# Side-chain preferences of a minibinder against HypA

A histidine just after the N-terminal methionine marks one end of the site on the target, hydrogenase maturation factor HypA. From there the site runs along a helix and across to the exposed edge of a β-strand. All structures and outcomes here are computed, with a model's judgment of each interface standing in for measurement.

Target sequence: MHELGILMEIVKTVEKFAVENQVDKIETLVLQIGEISSVIPEYMKKVYPAAVEDTMLENAELEIEILPANGLCLDCGKEFHATVCGGICPDCGSRNMKLVSGRDFFIKEIVCT

Starting minibinder, 94 residues: GVIIDEKGRLRFILNEKFEPNELNVLVYEVIYYARRAIKLARRGEKVSETIKEIIESYEELVSYMIENGIELSEDAKEDIAEVLEKALEVILNQ

Backbone model:
């Protein structure tokens, strides 16, 4: 359970970016969190105020977008929502698939005024 | 890239994959709880739960270092030592 430390590292990354780009005020931080990543969005929202206290993001809103865990069937080429389908291609029944999204975490964008 | 949205706000589109550095994450949490203990002690507020958090986070940091055969940078060692020494000073002096 390290969402606090993860957010603190994100804050340092965002602050460095803001200084390099001469940003005065950050209004919103937008994150994309993979559905099957190890990060829990609800807990991240809970600890966000603590992580941004006394930083450039103290008054910035946090927006989180959830990225679906989509799979690609390697036998028939169907792209499907892997978690809903249990890792089984809905078209051909194959378990021969690879994930194409849903594991990763992105700093998507920063909205500034 | 950067765009200007409908409200005239600057939107910096980073789309940067973020891979947390686990050692840094653990260091940041130790420092956070140590600083929180200092704030509580200066207000005369109860620090016992926050001291537990310092100990637990420090133990996790040390366990991670041992499991992976790594050591903190000199800067991280100094930051942790400085904030832990300050926390102890403030707590003991009430």
């Amino acid at each position: 359970m390290h969402e606090l430390g993860i957010l603190m590292e994100i804050v340092k990354t965002v602050e460095k970016f803001a200084v390099e780009n001469q940003v005065d005020k950050i209004e919103t931080l937008v994150l994309q969190i993979g559905e099957i990543s190890s990060v829990i969005p609800e807990y991240m929202k809970k600890v966000y105020p603590a992580a941004v206290e006394d930083t450039m993001l103290e008054n910035a809103e946090l927006e989180i977008e959830i990225l679906p865990a989509n799979g690609l069937c390697l036998d028939c080429g169907k792209e499907f929502h892997a978690t809903v389908c249990g890792g089984i291609c809905p078209d051909c029944g194959s378990r021969n698939m690879k994930l194409v999204s849903g594991r990763d975490f992105f700093i998507k964008e920063i909205v500034c005024t | 890239g950067v765009i200007i949205d409908e409200k005239g706000r600057l939107r910096f589109i980073l789309n940067e994959k973020f891979e947390p550095n686990e050692l840094n994450v653990l260091v940041y949490e130790v420092i956070y709880y140590a600083r929180r203990a200092i704030k509580l002690a200066r207000r005369g507020e109860k620090v016992s739960e926050t001291i537990k958090e310092i100990i637990e986070s420090y133990e996790e940091l040390v366990s991670y270092m041992i499991e992976n055969g790594i050591e903190l940078s000199e800067d991280a060692k100094e930051d942790i030592a400085e904030v832990l020494e300050k926390a102890l000073e403030v707590i003991l002096n009430q």

The binder's second strand and the following loop pair with the target backbone between Phe105 and Cys112, while its first helix lies along target residues His2 to Lys12. Each design mutates the working design, meaning the best binder so far, and is compared with it.

## The His2 region and the paired strand

The first design combines Glu60→Ile and Asn68→Ala in the binder's second helix. Glu60 rests against target His2 and hydrogen-bonds to it, whereas Asn68 has no lasting contact with HypA. Predicted affinity decreases, and the starting sequence is retained. Neither new residue engages the target, so losing a polar partner for the histidine is a plausible cause.

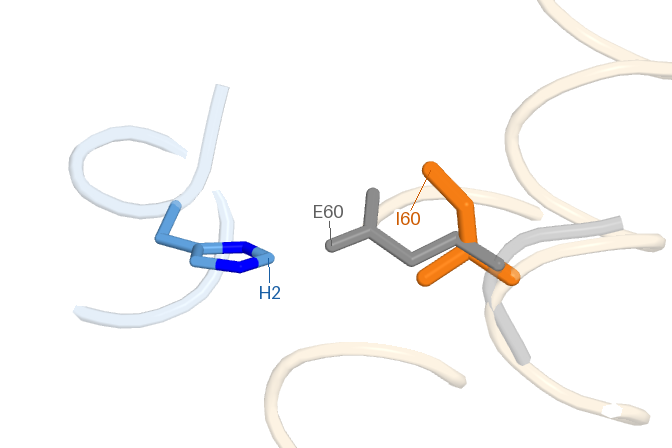
Glu60→Ile beside target His2, with the old side chain gray, the new one orange and the target blue. The close-ups each come from a single predicted structure, whose polar contacts are dashed; the text follows the consensus of the predictions, so the two can differ.

Leu14→Gln and Lys17→Leu alter the loop. Leu14 touches target Phe17, Glu109 and Ile110, while Lys17 lies on target Phe106 and forms a salt bridge with Asp104. The pair is expected to reduce affinity and is dropped. Gln14 keeps a backbone bond to target Lys108 but places an amide among hydrophobic residues, and Leu17 retains the packing without the salt bridge. Either change could be costly.

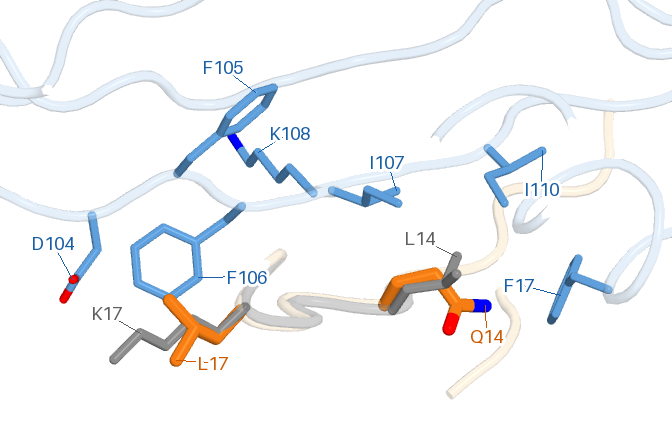
Leu14→Gln and Lys17→Leu with target Phe17, Asp104 to Lys108, and Ile110.

Arg11→His replaces a strand residue that ion-pairs with target Glu109 and leans on Val111, while the accompanying Ile70→Val lies outside the interface. Predicted affinity increases, and both mutations enter the working design. His11 hydrogen-bonds to target Glu109 and still meets Val111, though binder Leu14 loses touch with target Ile110. A compact polar ring may suit this strand, but its effect cannot be separated from that of Val70.

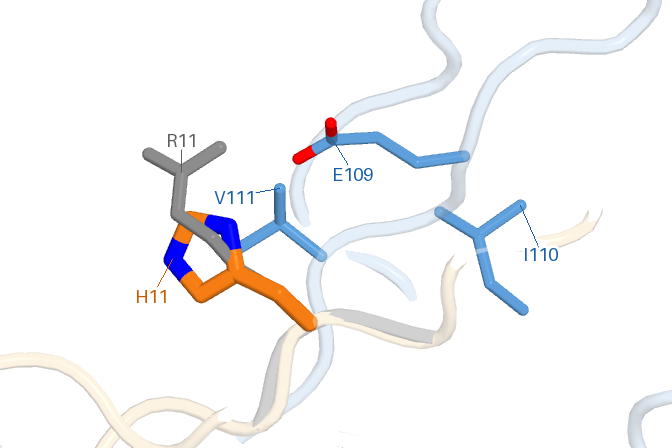
Arg11→His opposite target Glu109, Ile110 and Val111.

Leu10→Ile and Glu16→Ser change residues that bond through the backbone to target Cys112 and Ile107, respectively. By the model, this design is less likely to bind, and it is set aside. Both backbone bonds persist. Nearby packing shifts, with binder Leu14 replacing Phe12 against target Ile110, but the contacts offer no clear explanation.

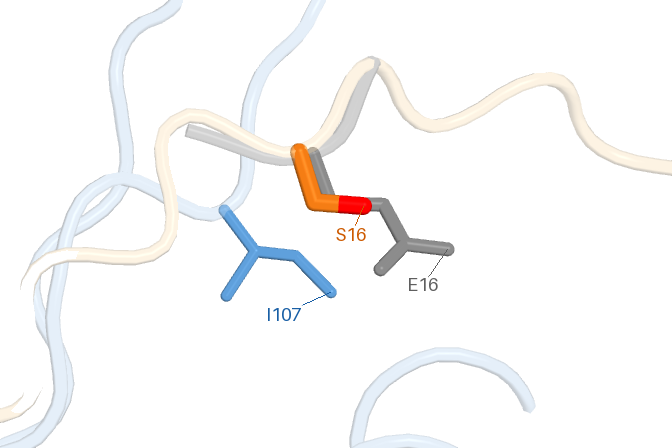
Glu16→Ser next to target Ile107.

## The helical face and the adjoining strand

Asn24→Met and Ile31→Ala fall in the first helix, where Asn24 hydrogen-bonds to target Glu9 and Ile31 grazes target Met8. Predicted affinity decreases sharply, so neither is kept. Met24 scarcely reaches the glutamate and Ala31 makes no stable contact. Salt bridges from binder Asp75 and Asp79 to target Lys16 and Lys12 also disappear. Lost polar contacts may contribute, as may poorer helix packing around the small alanine.

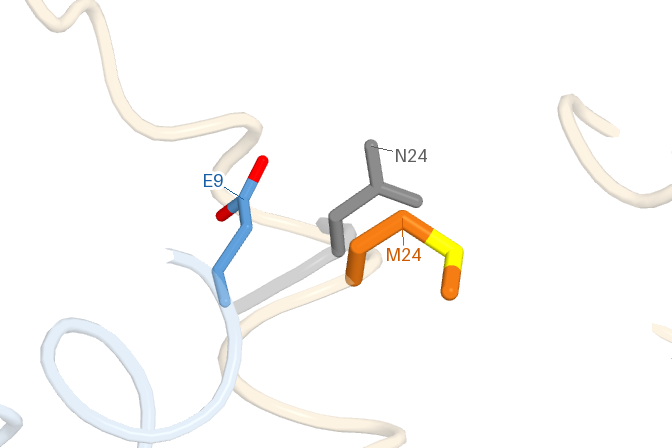
Asn24→Met beside target Glu9.

Leu10→Ile returns, now with Glu22→Met. Leu10 pairs with the backbone of target Cys112, and Glu22 has no regular partner on HypA. The combination is expected to enhance affinity and is carried forward. Ile10 preserves the pairing, Met22 settles against target His2, and binder Glu29 gains a hydrogen bond to the backbone of target Gly5. Methionine covering the histidine ring is an attractive explanation, although it is not tested alone.

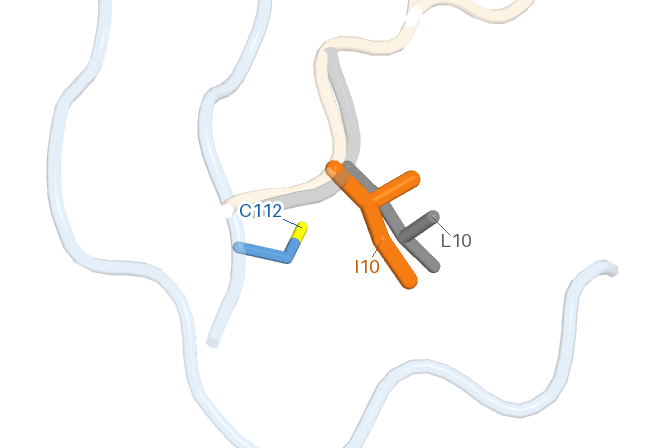
Leu10→Ile opposite target Cys112.

The next design joins Glu16→Ser, at the backbone link to target Ile107, with Val90→Ala, at a third-helix position outside the interface. The model finds it much less likely to bind, and it is discarded. The contacts are unchanged and do not account for the drop. Ser16 has now appeared in two unfavorable designs, which may reflect an effect on loop conformation.

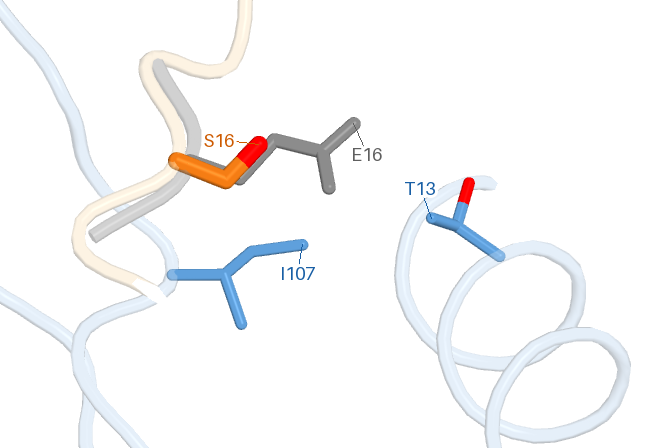
Glu16→Ser with target Thr13 and Ile107.

Glu29→Tyr and Lys39→Arg both alter the first helix. Glu29 hydrogen-bonds to target His2 and the Gly5 backbone, while Lys39 forms salt bridges with target Glu53 and Asp54. A large decrease in predicted affinity rules the pair out. Tyr29 keeps the backbone bond and reaches target Leu4 and Met8 but leaves His2, and Arg39 pairs only with Glu53. The added hydrophobic contact apparently cannot make up for the polar interactions lost.

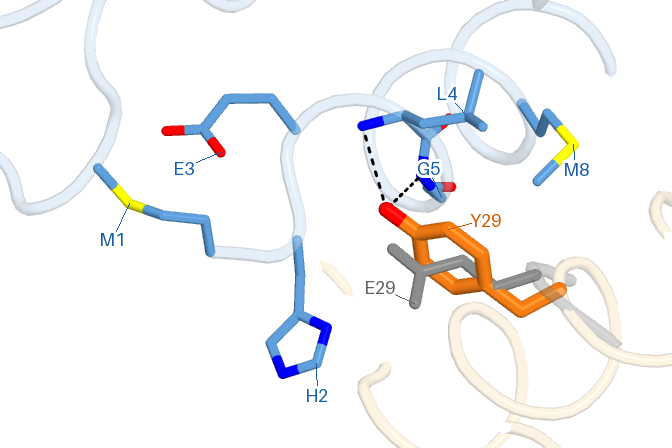
Glu29→Tyr among target Met1 to Gly5 and Met8.

Asn15→Gly affects a loop residue whose backbone bonds to target Ile107 and Lys108, and Val25→Thr affects a helix residue seated on target His2, Gly5 and Ile6. These mutations are expected to reduce affinity and are not adopted. Gly15 keeps the backbone bonds. Thr25 gains one from its backbone to target Glu9 but leaves Ile6, and binder Asn24 loses its bond to Glu9. A looser loop or a hydroxyl in a nonpolar patch could be responsible.

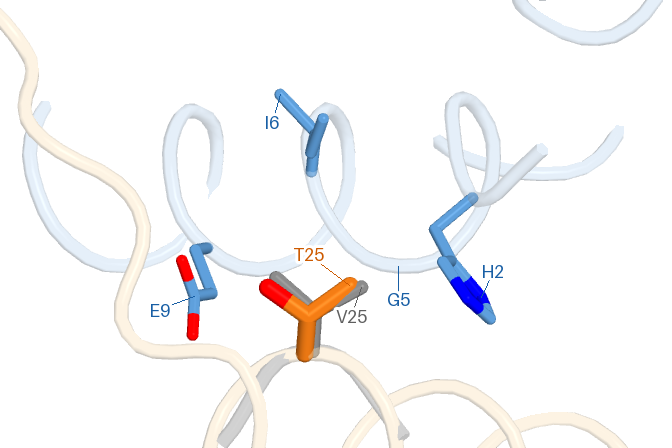
Val25→Thr against target His2, Gly5, Ile6 and Glu9.

## The aromatic contacts and their neighbors

Tyr32→Trp enlarges a ring lying on target Leu4, Met8 and Ala50, while Asp75→Asn neutralizes a residue that touches target Lys12 and ion-pairs with Lys16. Predicted affinity is essentially unchanged, and the working design stands. Trp32 covers the same patch and adds a hydrogen bond to the Ala50 backbone, whereas Asn75 forfeits the salt bridge. The effects may cancel, or both may be small.

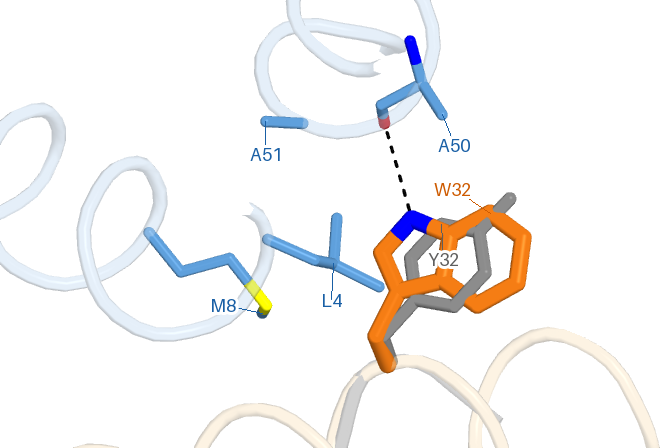
Tyr32→Trp over target Leu4, Met8, Ala50 and Ala51.

Gly1→Gln, at a terminus that does not engage HypA, is paired with Phe18→Tyr. Phe18 nestles among target Ile6, Glu9, Ile10 and Phe105 and bonds to the Phe105 backbone. By the model, the result is more likely to bind, and it becomes the working design. Tyr18 keeps those contacts and adds a hydrogen bond to target Glu9, while Gln1 stays free. Binder Pro20, Asn21 and Val25 also gain contacts with the target helix, although the salt bridges to target Lys12 and Lys16 lapse. The new hydroxyl is a likely contributor, but the pairing leaves this unproven.

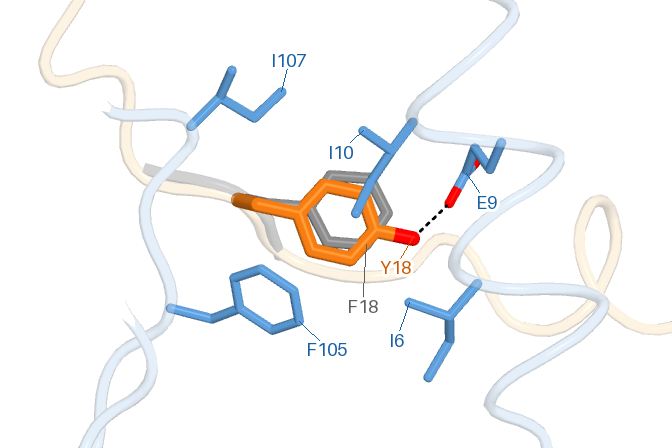
Phe18→Tyr among target Ile6, Glu9, Ile10, Phe105 and Ile107.

Glu16→Ser is next combined with Tyr28→Phe. Glu16 makes its backbone bond to target Ile107, and Tyr28 spans target Met8, Glu9 and Lys12. Predicted affinity decreases steeply, and both are rejected. The new residues retain these contacts, but binder Pro20 leaves target Ile6 and binder Glu60 loses its bond to target His2. Given the earlier results with Ser16, the missing hydroxyl cannot be singled out.

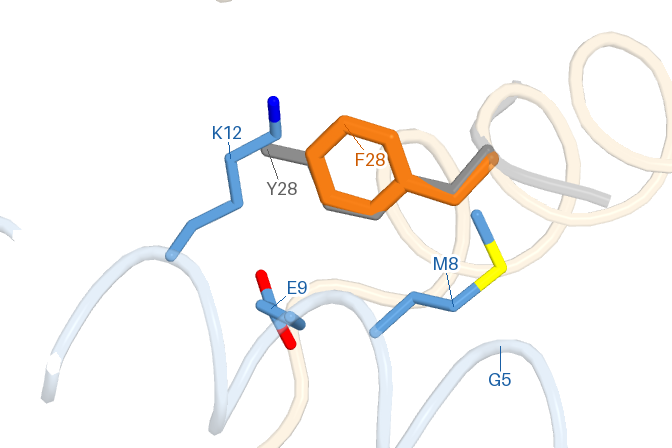
Tyr28→Phe along target Gly5, Met8, Glu9 and Lys12.

Another design repeats Tyr28→Phe, on the same target patch, alongside Arg42→Glu, at a position with no persistent target contact. It is expected to reduce affinity greatly and is not kept. Phe28 again touches the same residues, while binder Pro20, Val25 and Leu26 each lose some packing on the target helix. The recurrence suggests that the hydroxyl matters near the charged Glu9 and Lys12 of HypA, although the charge reversal may also contribute.

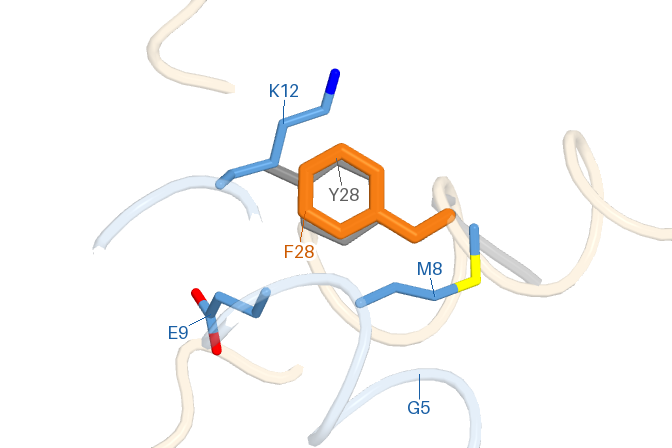
Tyr28→Phe with target Gly5, Met8, Glu9 and Lys12 drawn around it.

## The target's first helix and the periphery

Asn21→Gln changes a binder loop residue whose backbone bonds to target Glu9, and Glu29→Asn shortens and neutralizes the partner of target His2 and Gly5. This design is far less likely to bind, by the model, and is abandoned. Gln21 keeps its bond and adds packing on Glu9. Asn29 still bonds to the Gly5 backbone but loses His2, as Tyr29 did, which points to the value of a carboxylate that reaches the histidine.

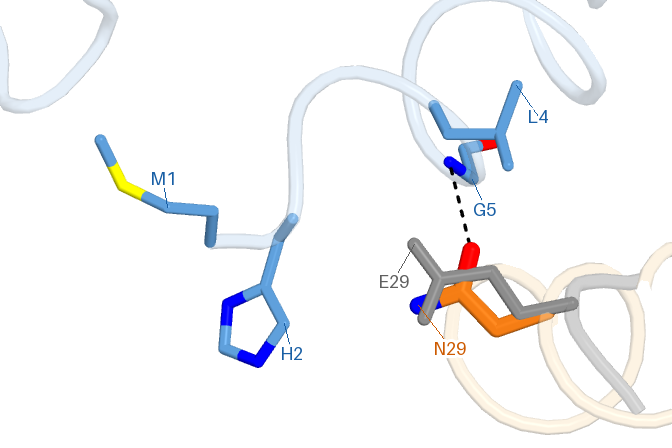
Glu29→Asn near target Met1, His2, Leu4 and Gly5.

Val47→Thr and Val90→Ala replace valines in a loop and the third helix, neither in sustained contact with HypA. Predicted affinity stays about level, so the valines remain. Neither replacement engages the target. The apparent tolerance of Ala90 suggests that Ser16 was the greater liability in their earlier pairing.

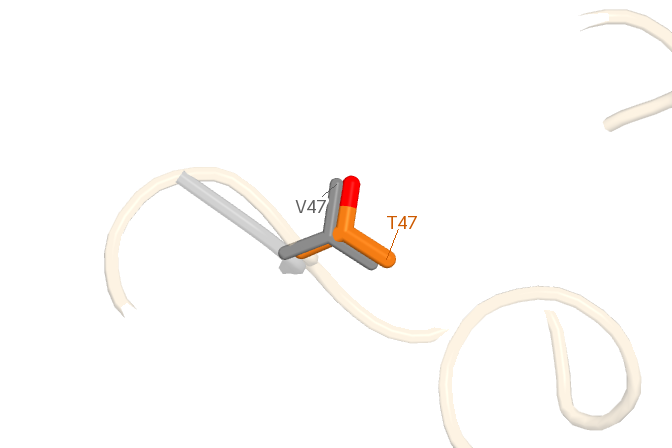
Val47→Thr, with no target residue near enough to be drawn.

Tyr18→Leu removes the ring set among target Ile6, Glu9, Ile10 and Phe105, and Tyr33→Val removes one that only brushes target Leu4. Predicted affinity decreases markedly, and both tyrosines stay. Leu18 meets target Ile10 and Phe105 to Ile107 but gives up Ile6 and Glu9, while Val33 makes no lasting contact. Leucine probably cannot bridge the target's helix and strand as fully as tyrosine, though Val33 may share the blame.

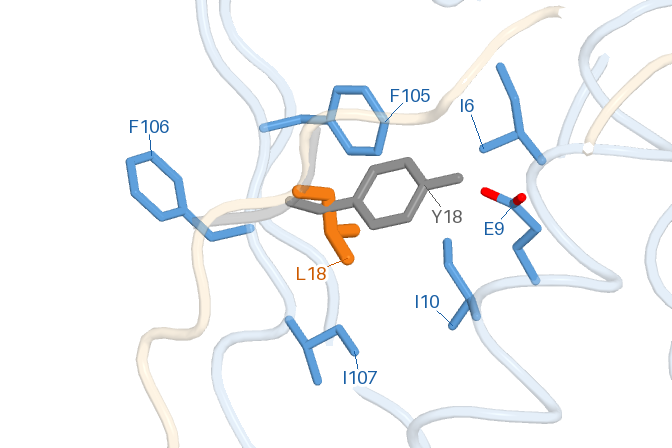
Tyr18→Leu between target Ile6, Glu9 and Ile10 and target Phe105 to Ile107.

Val25→Ala trims a side chain touching target His2, Gly5, Ile6 and Glu9, and Tyr32→Asn replaces the ring on target Leu4, Met8 and Ala50. Together they are expected to reduce affinity substantially and are dropped. Ala25 reaches only Gly5 and Ile6, Asn32 loses Ala50, and binder Glu60 no longer bonds to target His2. The smaller side chains likely leave the helical interface underfilled.

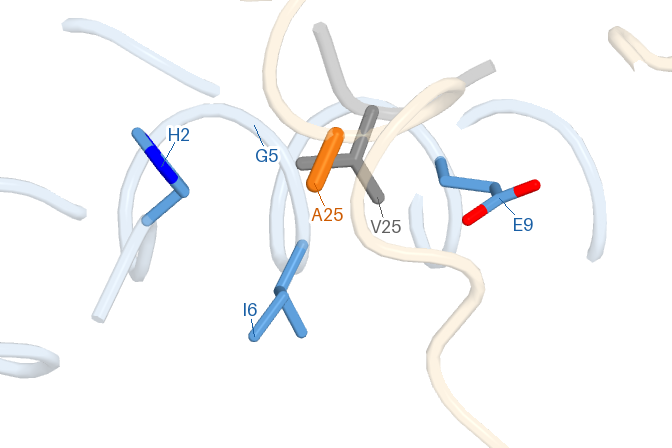
Val25→Ala facing target His2, Gly5, Ile6 and Glu9.

Ile13→Ala shortens a strand residue resting on target Glu109, while Tyr28→His changes the ring across target Met8, Glu9 and Lys12. The model makes binding much less likely, and the working design is unchanged. Ala13 only skims target Lys108 and Glu109. His28 keeps the tyrosine's neighbors, yet binder Pro20 and Val25 lose target Ile6 and Glu9, respectively. This resembles the Phe28 designs and suggests that Tyr28 helps seat the helix, although reduced strand packing may also count.

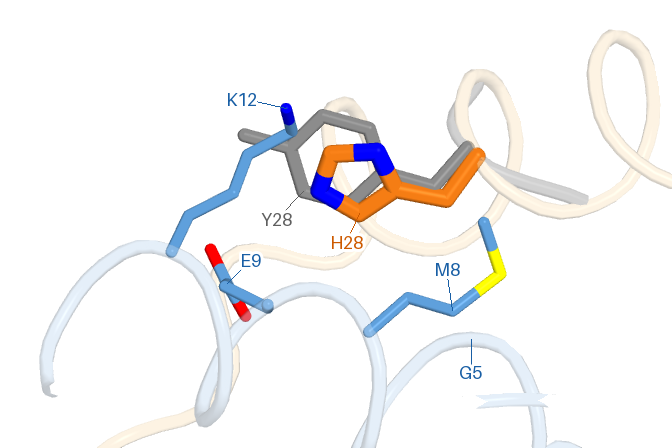
Tyr28→His beside target Gly5, Met8, Glu9 and Lys12.

## The whole interface

The best design overall carries Gly1→Gln, Leu10→Ile, Arg11→His, Phe18→Tyr, Glu22→Met and Ile70→Val. Its predicted affinity is far higher than that of the starting binder, and its interface is modelled with confidence.

Final sequence: QVIIDEKGRIHFILNEKYEPNMLNVLVYEVIYYARRAIKLARRGEKVSETIKEIIESYEELVSYMIENGVELSEDAKEDIAEVLEKALEVILNQ

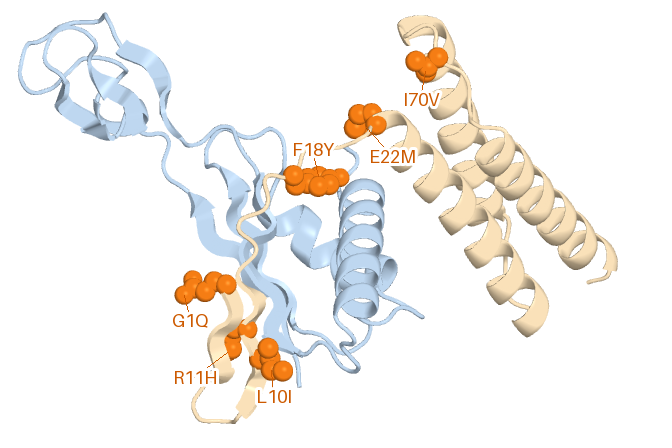
The final complex, with HypA pale blue, the binder pale orange and side chains that differ from the start as orange spheres.

Because mutations come in pairs, preferences at single positions remain inferences. The predictions favor a binder that pairs its backbone with the target's edge strand and lays a helix against the N-terminal helix. Along the binder's strand and loop, they favor hydrophobic side chains at positions 12 to 14, histidine at 11 facing target Glu109, and lysine at 17 facing target Asp104. Tyrosine at 18 joins the two surfaces, filling a hydrophobic pocket while bonding to target Glu9.

Around target His2, the favored binder supplies glutamates at 29 and 60 and methionine at 22. Its helix also presents a hydrogen-bonding amide at 24, valine at 25, tyrosine at 28, a large aromatic ring at 32, and lysine at 39 for target Glu53 and Asp54. The predictions disfavor designs that remove the histidine's acidic partners, shrink or add polarity to the aliphatic contacts, replace Tyr28 or the rings at 18 and 32 with smaller groups, or put serine at position 16.